Interviewer: A tryptophan sits in a helix at this site on the target, an SGNH hydrolase-type esterase domain-containing protein from Rhodobacterales. The binder is a nanobody.

The target sequence is: MIRQIFAIALLTLVLTGPQAMAQGRDGFRILVMGDSLMAMHKLVGLSVSSTVRRMTGAQVTDRAIGGARYFYRLPISGALGLNIKQQYHRGNWDWVVLNGGGNDLWLGCGCSRCEQRMNQLISRDGRRGVIPGFLSRLRQDGAQVIYVGYLRSPGVNSPIEHCADEGDEFDRRMARLAALDRGLHFMPLADMVPHGDLSYHALDRIHPSVKASRHIGARIANVIASHTQGTVSRNALTEN

The starting nanobody is: EVQLVESGGGLVQAGGSLRLSCVASGINDNIENVAWYRQPPGNERDWVATIQGSHVRYADSVKGRFTVSRDNAKNTLYLQMNSLEPEDTATYYCWDFDLFIWGQGTLVTVSS

Computed backbone of the complex, before any changes:
């Protein structure tokens, strides 16, 4: 079956250039960034970004790479995208859709005594840290921003289930940040996986299954559609 | 070629012990972020234990009975399994979170 994703992920790094990107005819220009949550299933056309492209018709550029994080030190592989901020380039994006921070918490501090790392990512009030600073830059460049939370593993007996408290705190801080900027949309995934449901995860019980990637992509597309509908209504009122 | 190879499986009586090994080859770096999983016959693959640097975590079903350790000089992950129960019967796999590769597995059968 199409579960050779990890070998394909290494090939994806070679094959993730702007190949096979049909130029969007009239859609929004969307940049997708982040880690394996966003990058999974890319080579087989079943990723989060593939679903977003299919549902929106937008020109979607996907720079997400498995293992990416904010606190990544190696300069060459960081510049190739393992540093999440280095996935970004200016390009008159209508939307930037991204995730990140989970690898900084899980691989960085093991989801144990992560207060310092959490504060480095995003402060309690949501106003300071690498994430608010980076998202402010994306907003200054003119993009609407969707920040995607992490897929949870409730009752799934996964290596990351102990990270639930860190995930909840991260989500709270992200929600506070999003409340400060109407162009920043935080999309938590805490409610996506029913307790004990294994169908949302790959074999490692960490990364999304194809099903989960499709659901995440659909939620993203719905946020974009709702914003576009609201924008059209506001523009119609002001043009009168 | 990067590979993970499990060994040490076999038949053991309930209450007994086994030590599994997972050897990483084809890499120059130490194994840092690694885990044991197991797949009982006819069931889904399930998480057993993780070692990330100095941090170790266990699934509730094995806590107190299993111990994971690592020998960086040998690029080897170990799983010491004590007080084995028939429910521990499974194929045991190792997994590397940085390389995203599975081993081929080693079968453990615990007889009553």
């Amino acid at each position: 079956m199409i579960r050779q994703i990890f070998a394909i992920a290494l090939l994806t790094l070679v094959l993730t250039g702007p190949q096979a990107m049909a130029q969007g005819r009239d859609g929004f220009r969307i940049l997708v960034m982040g880690d394996s949550l966003m990058a999974m299933h890319k080579l087989v056309g079943l990723s989060v970004s593939s679903t977003v492209r299919r549902m929106t018709g937008a020109q979607v550029t996907d720079r997400a790479i498995g293992g990416a994080r904010y606190f990544y030190r190696l300069p060459i592989s960081g510049a190739l995208g393992l540093n999440i901020k280095q996935q970004y380039h200016r390009g008159n994006w209508d939307w930037v859709v991204l995730n990140g921070g989970g690898n900084d918490l899980w691989l960085g501090c093991g989801c144990s005594r992560c207060e310092q790392r959490m504060n480095q990512l995003i402060s309690r009030d949501g106003r300071r840290g690498v994430i608010p600073g980076f998202l402010s830059r994306l907003r200054q460049d003119g993009a609407q921003v969707i920040y995607v939370g992490y897929l949870r593993s409730p009752g799934v007996n996964s290596p990351i289930e102990h990270c639930a408290d860190e995930g909840d705190e991260f989500d709270r801080r992200m929600a506070r940040l999003a409340a400060l900027d109407r162009g920043l949309h935080f999309m938590p995934l805490a409610d996506m996986v029913p307790h004990g449901d294994l169908s949302y995860h790959a074999l490692d019980r960490i990364h999304p299954s194809v099903k989960a990637s499709r659901h995440i992509g659909a939620r993203i597309a719905n946020v974009i559609a709702s914003h576009t509908q609201g924008t059209v209504s506001r523009n119609a009122l002001t043009e009168n | 070629e990067v590979q993970l190879v499990e060994s040490g499986g076999g038949l053991v009586q309930a209450g007994g012990s086994l030590r599994l090994s997972c050897v990483a080859s084809g890499i120059n770096d130490n194994i840092e972020n690694v885990a044991w999983y197991r797949q009982p016959p006819g069931n889904e693959r399930d998480w057993v234990a993780t070692i990330q640097g100095s941090h170790v975590r266990y699934a509730d079903s094995v806590k107190g009975r299993f111990t994971v350790s690592r020998d960086n000089a040998k690029n080897t992950l170990y799983l010491q399994m004590n007080s084995l129960e028939p429910e521990d019967t499974a194929t045991y796999y190792c997994w590397d979170f940085d390389l995203f590769i599975w081993g081929q597995g080693t079968l453990v059968t615990v007889s009553s």

What lies around that tryptophan?

Designer: Target W106 has L107 beside it, with loops nearby carrying N157 to P159 and L203 to H207. The nanobody meets them with both its CDRs and its framework. Numbering is sequential along each chain, not an antibody scheme. Every structure and binding effect here is a prediction, and nothing is measured.

Interviewer: What does D98F in the binder's CDR3 do?

Designer: Predicted binding is essentially unchanged. D98 has no consistent partner, and the phenylalanine finds only target G67, while binder E44 loses touch with target L198. The starting design remains the parent sequence, the one each substitution is made in and compared with.

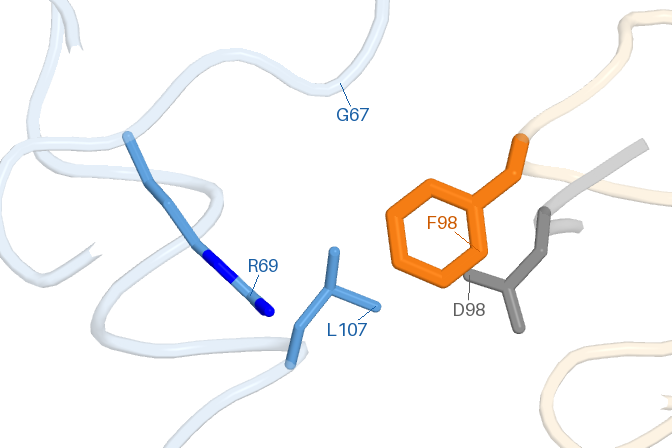
D98F near target G67, R69 and L107, with the old side chain in gray, the new one in orange and target residues in blue. Throughout, dashed lines are the polar contacts of just the one model drawn; a bond that most other predictions lack is treated as absent in the text.

Interviewer: And F97N, next door?

Designer: That is predicted to be strongly deleterious. Binder F97 lies against target W106, P159 and I206, and a polar amide probably suits that greasy patch poorly. The variant has no reliable modelled placement, so its contacts are unknown. F97 stays.

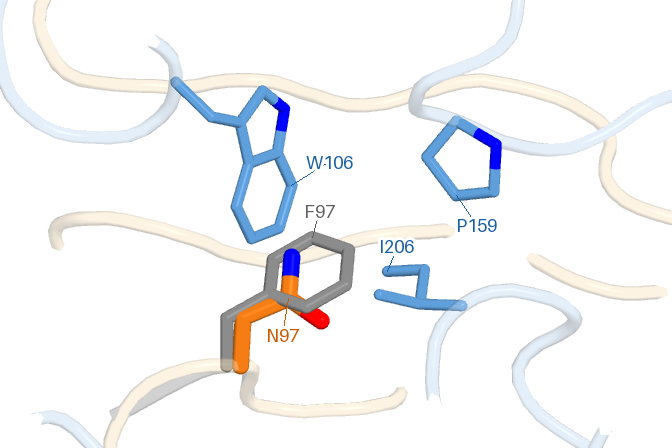
F97N laid onto the parent's pose, with target W106, P159 and I206.

Interviewer: What about F100K, also in CDR3?

Designer: Computed binding goes down sharply. The binder's ring rests against target F6 and H207, and lysine replaces it with a flexible, charged chain. Losing aromatic packing may be the cost, though again the complex is too uncertain to read. The parent keeps F100.

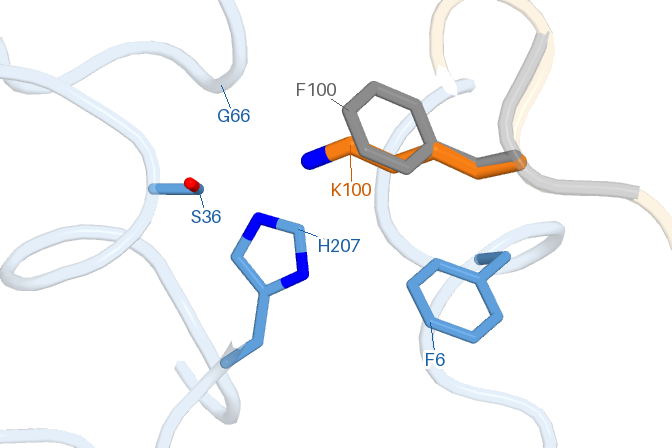
F100K laid onto the parent's pose, with target F6, S36, G66 and H207.

Interviewer: How does Q52A in CDR2 fare?

Designer: It is predicted to bind better. Binder Q52 hydrogen-bonds to both the backbone and side chain of target W106. Alanine gives up those bonds but still touches the tryptophan, and binder H55 gains a hydrogen bond to the backbone of target G110. The smaller residue may let CDR2 settle more comfortably. Q52A enters the parent sequence.

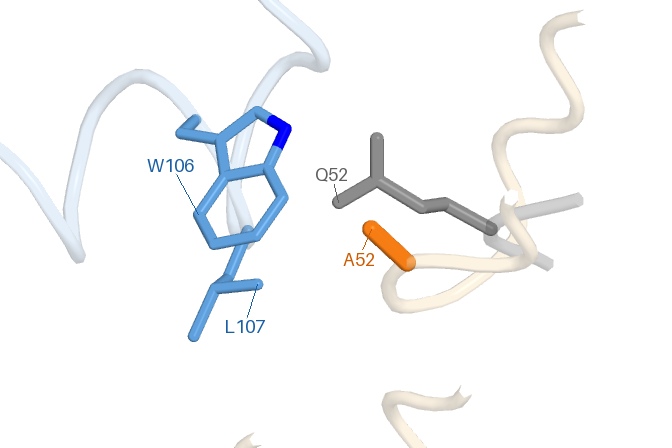
Q52A with target W106 and L107.

Interviewer: And R57N, further along CDR2?

Designer: It is predicted to be neutral. The binder's arginine hydrogen-bonds to target H162 and leans against it, whereas the shorter asparagine only grazes it. That contact apparently contributes little. R57 is retained.

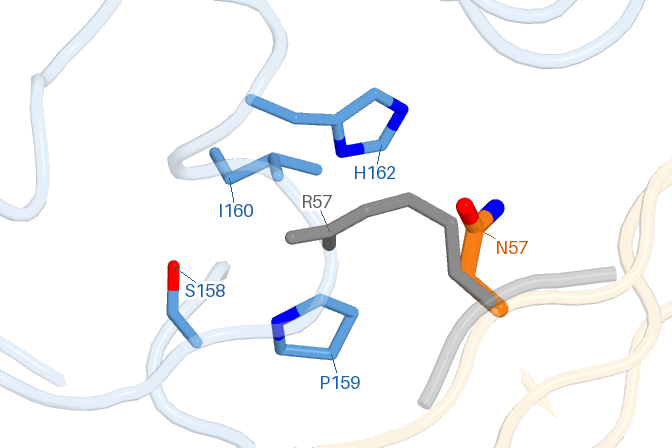
R57N with target S158, P159, I160 and H162.

Interviewer: What happens with A59D?

Designer: Predicted binding is reduced. A59, at the end of CDR2, just brushes target N157, and aspartate makes a hydrogen bond to it. Meanwhile binder W47 loses its backbone hydrogen bond and packing with N157, and binder D46 loses packing with target R205. The new bond may not repay the cost of pulling a carboxylate partly out of water. A59 stays.

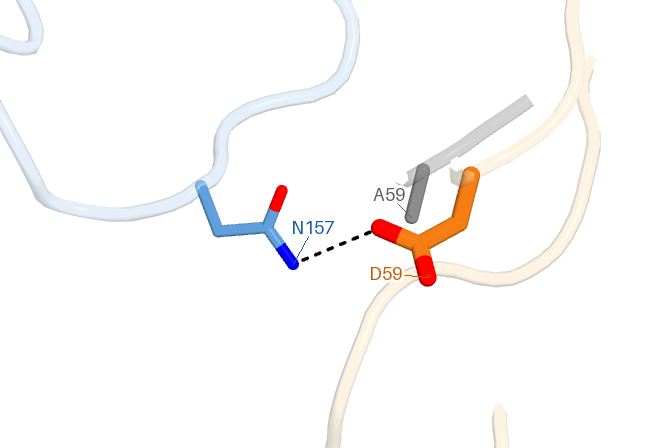
A59D with target N157.

Interviewer: Back in CDR3, what does F97A do?

Designer: Computed binding stays about level. In the current parent, F97 contacts target W106 and I206, and alanine keeps only W106. So the ring appears dispensable. The asparagine result may reflect polarity more than lost bulk, although that design still had Q52. The parent is unaltered.

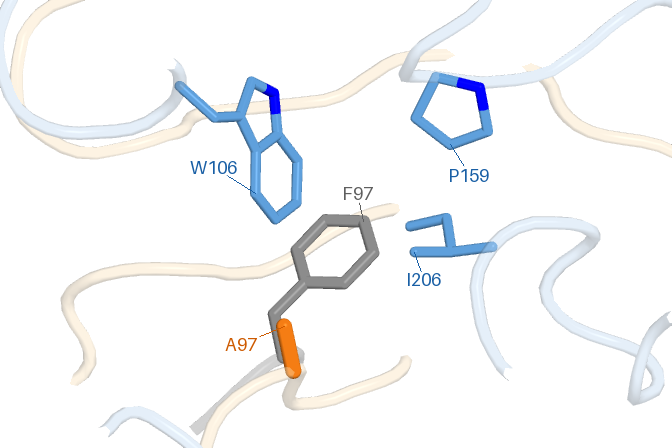
F97A with target W106, P159 and I206.

Interviewer: How about T50I in CDR2?

Designer: It is predicted to stabilize the complex. Threonine makes only glancing contact with target W106 and P159, while isoleucine sits firmly against P159. Trading a hydroxyl for hydrocarbon plausibly suits the proline ring. The same D46 and W47 contacts disappear as with A59D, so their loss alone is unlikely to explain that earlier drop. T50I is carried forward.

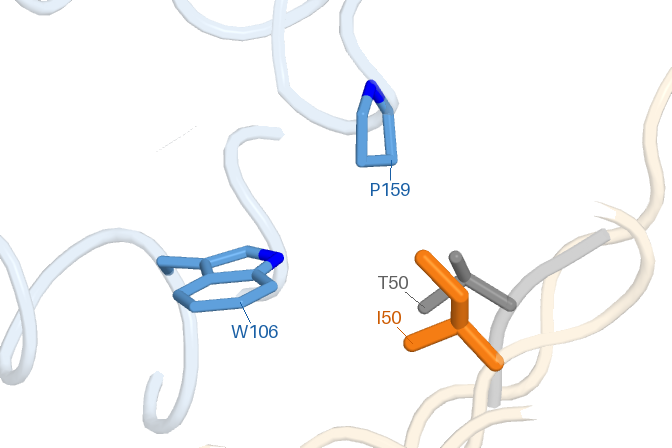
T50I with target W106 and P159.

Interviewer: And I50W at that same position?

Designer: It is predicted to bind worse. The binder's tryptophan reaches beyond P159 to target W106, I160 and I206. Binder N33 and R57 also gain contacts with W106, while F97 leaves it and meets target D204. I infer that the large ring crowds its neighbors into a poorer arrangement, despite touching more of the target. I50 remains.

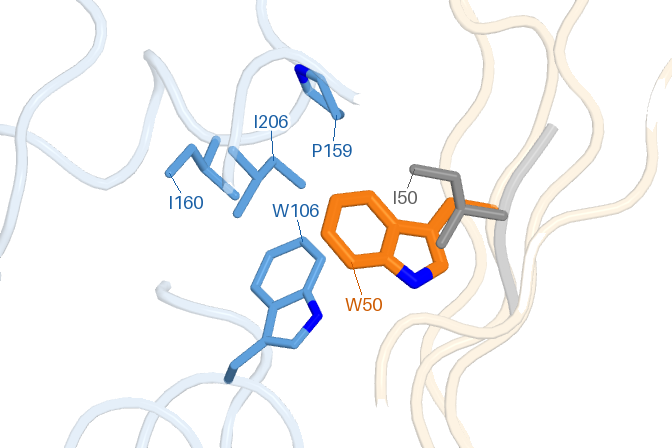
I50W with target W106, P159, I160 and I206.

Interviewer: What does H55I do in CDR2?

Designer: Computed binding goes down. In this parent, binder H55 hydrogen-bonds to the backbones of target G108 and G110 and nestles against C109 and G110. Isoleucine keeps only the G110 contact. Glycine-rich stretches leave their backbone accessible, and a hydrocarbon side chain cannot hydrogen-bond to it, which probably accounts for the loss. H55 is kept.

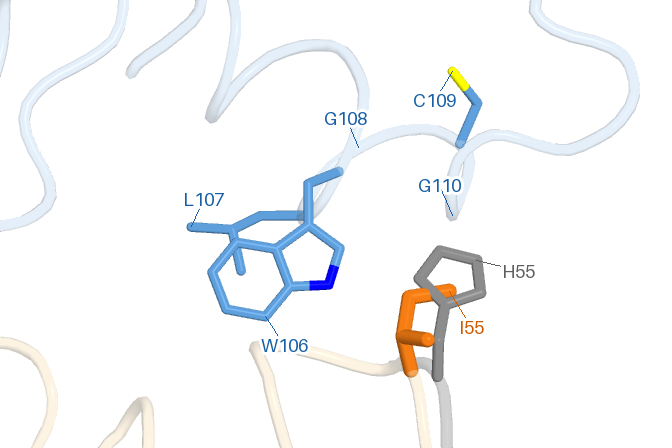
H55I with target W106, L107, G108, C109 and G110.

Interviewer: And R57Y?

Designer: Predicted binding is about the same. Binder R57 now hydrogen-bonds to target H162 and the backbone of P159. Tyrosine loses those bonds, still lies against H162, and bonds to the backbone of target G110 instead. Together with R57N, this suggests a tolerant position. The arginine stays.

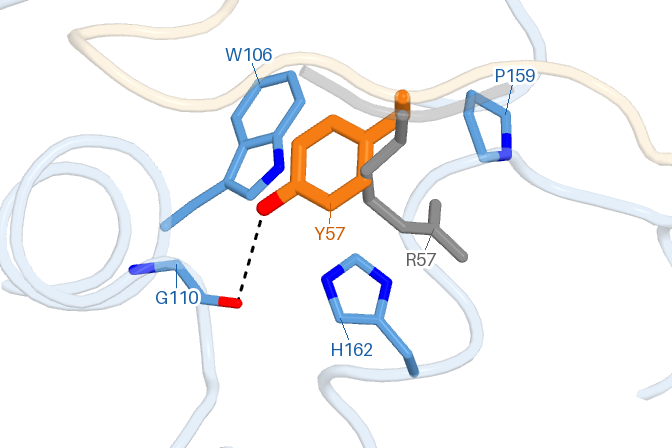
R57Y with target W106, G110, P159 and H162.

Interviewer: What is the effect of H55N?

Designer: It is predicted to destabilize the complex. Asparagine touches target G110 and hydrogen-bonds to the backbone of W106, but it loses histidine's bonds to G108 and G110 and the contact with C109. Polarity alone seems insufficient, so histidine's reach and shape probably matter. The parent keeps it.

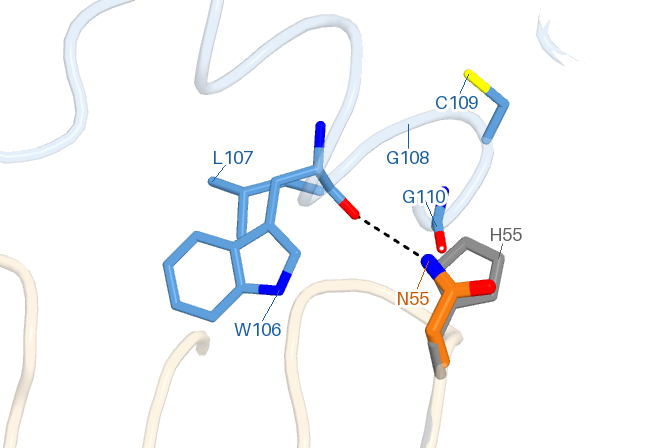
H55N with target W106, L107, G108, C109 and G110.

Interviewer: What about N33W in CDR1?

Designer: Predicted binding is greatly reduced. Both the old and new side chains contact target L107. Binder F97 loses its contact with target W106, and binder E44 gains a salt bridge to target R205. Crowding is possible, but these changes don't explain so large a drop. N33 is retained.

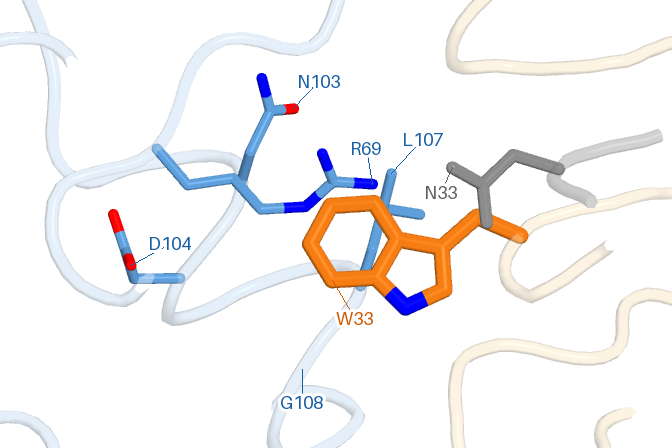
N33W with target R69, N103, D104, L107 and G108.

Interviewer: And D98F, made in the current parent sequence?

Designer: Predicted binding is greatly improved. D98 only skims target G66 and G67, whereas phenylalanine settles against both, along with N103, W106 and L107. Binder F97 gains a backbone hydrogen bond to target H207, and binder W47 gains a bond to the backbone of target N157 and contact with S158. Binder N33 lets go of L107.

The ring appears to fill a largely nonpolar hollow that aspartate leaves unused. The same substitution is neutral in the starting design, so Q52A, T50I or both presumably make this fit possible, though no design separates their roles. D98F is kept.

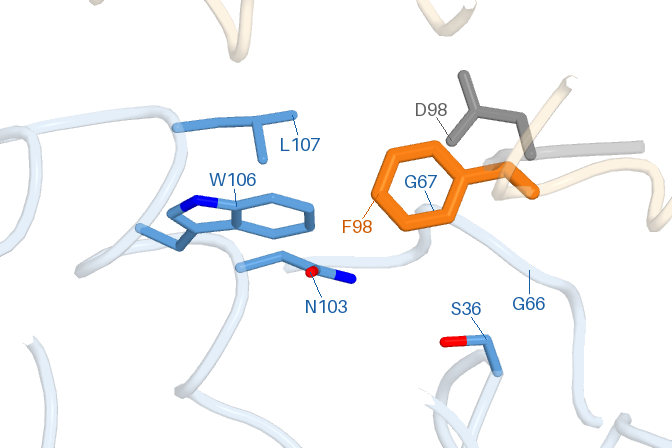
D98F with target S36, G66, G67, N103, W106 and L107.

Interviewer: Which design comes out best overall?

Designer: The one combining T50I, Q52A and D98F. It is predicted to bind far better than the start, and its interface is modelled with confidence.

Its sequence is: EVQLVESGGGLVQAGGSLRLSCVASGINDNIENVAWYRQPPGNERDWVAIIAGSHVRYADSVKGRFTVSRDNAKNTLYLQMNSLEPEDTATYYCWDFFLFIWGQGTLVTVSS

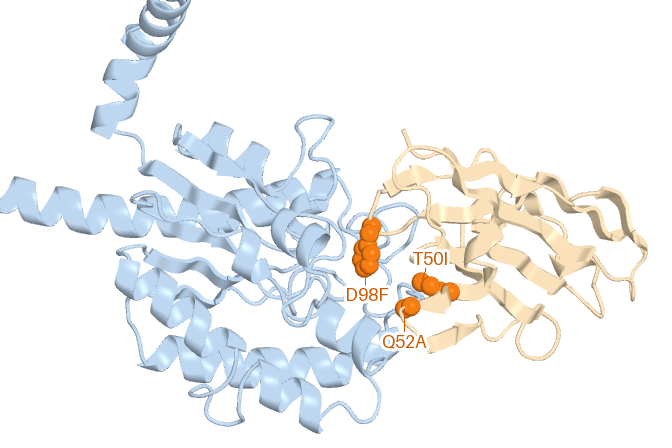
The whole final complex, with the target in pale blue, the binder in pale orange and side chains that differ from the start as orange spheres.

Interviewer: So what does this target want from a binder?

Designer: The predictions favor nonpolar side chains of the right size around target W106. That means a small residue at binder position 52, a medium hydrophobe at 50 against target P159 and, with those in place, phenylalanine at 98 reaching target G66, G67 and L107. Position 97 accepts phenylalanine or alanine. They also favor keeping binder F100 beside target H207, and binder H55 bonded to the backbone of target G108 and G110. Position 57 is forgiving.

Binder Y37, R45, D46, W47, W95 and W102 hold the target loops around N157 and D204, including a salt bridge from D46 to target R205, but no substitution tests their importance.

The predictions disfavor tryptophan at binder positions 33 and 50, aspartate at 59, asparagine at 97, lysine at 100, and isoleucine or asparagine at 55. At this site, they favor a good fit over simply adding bulk or hydrogen bonds.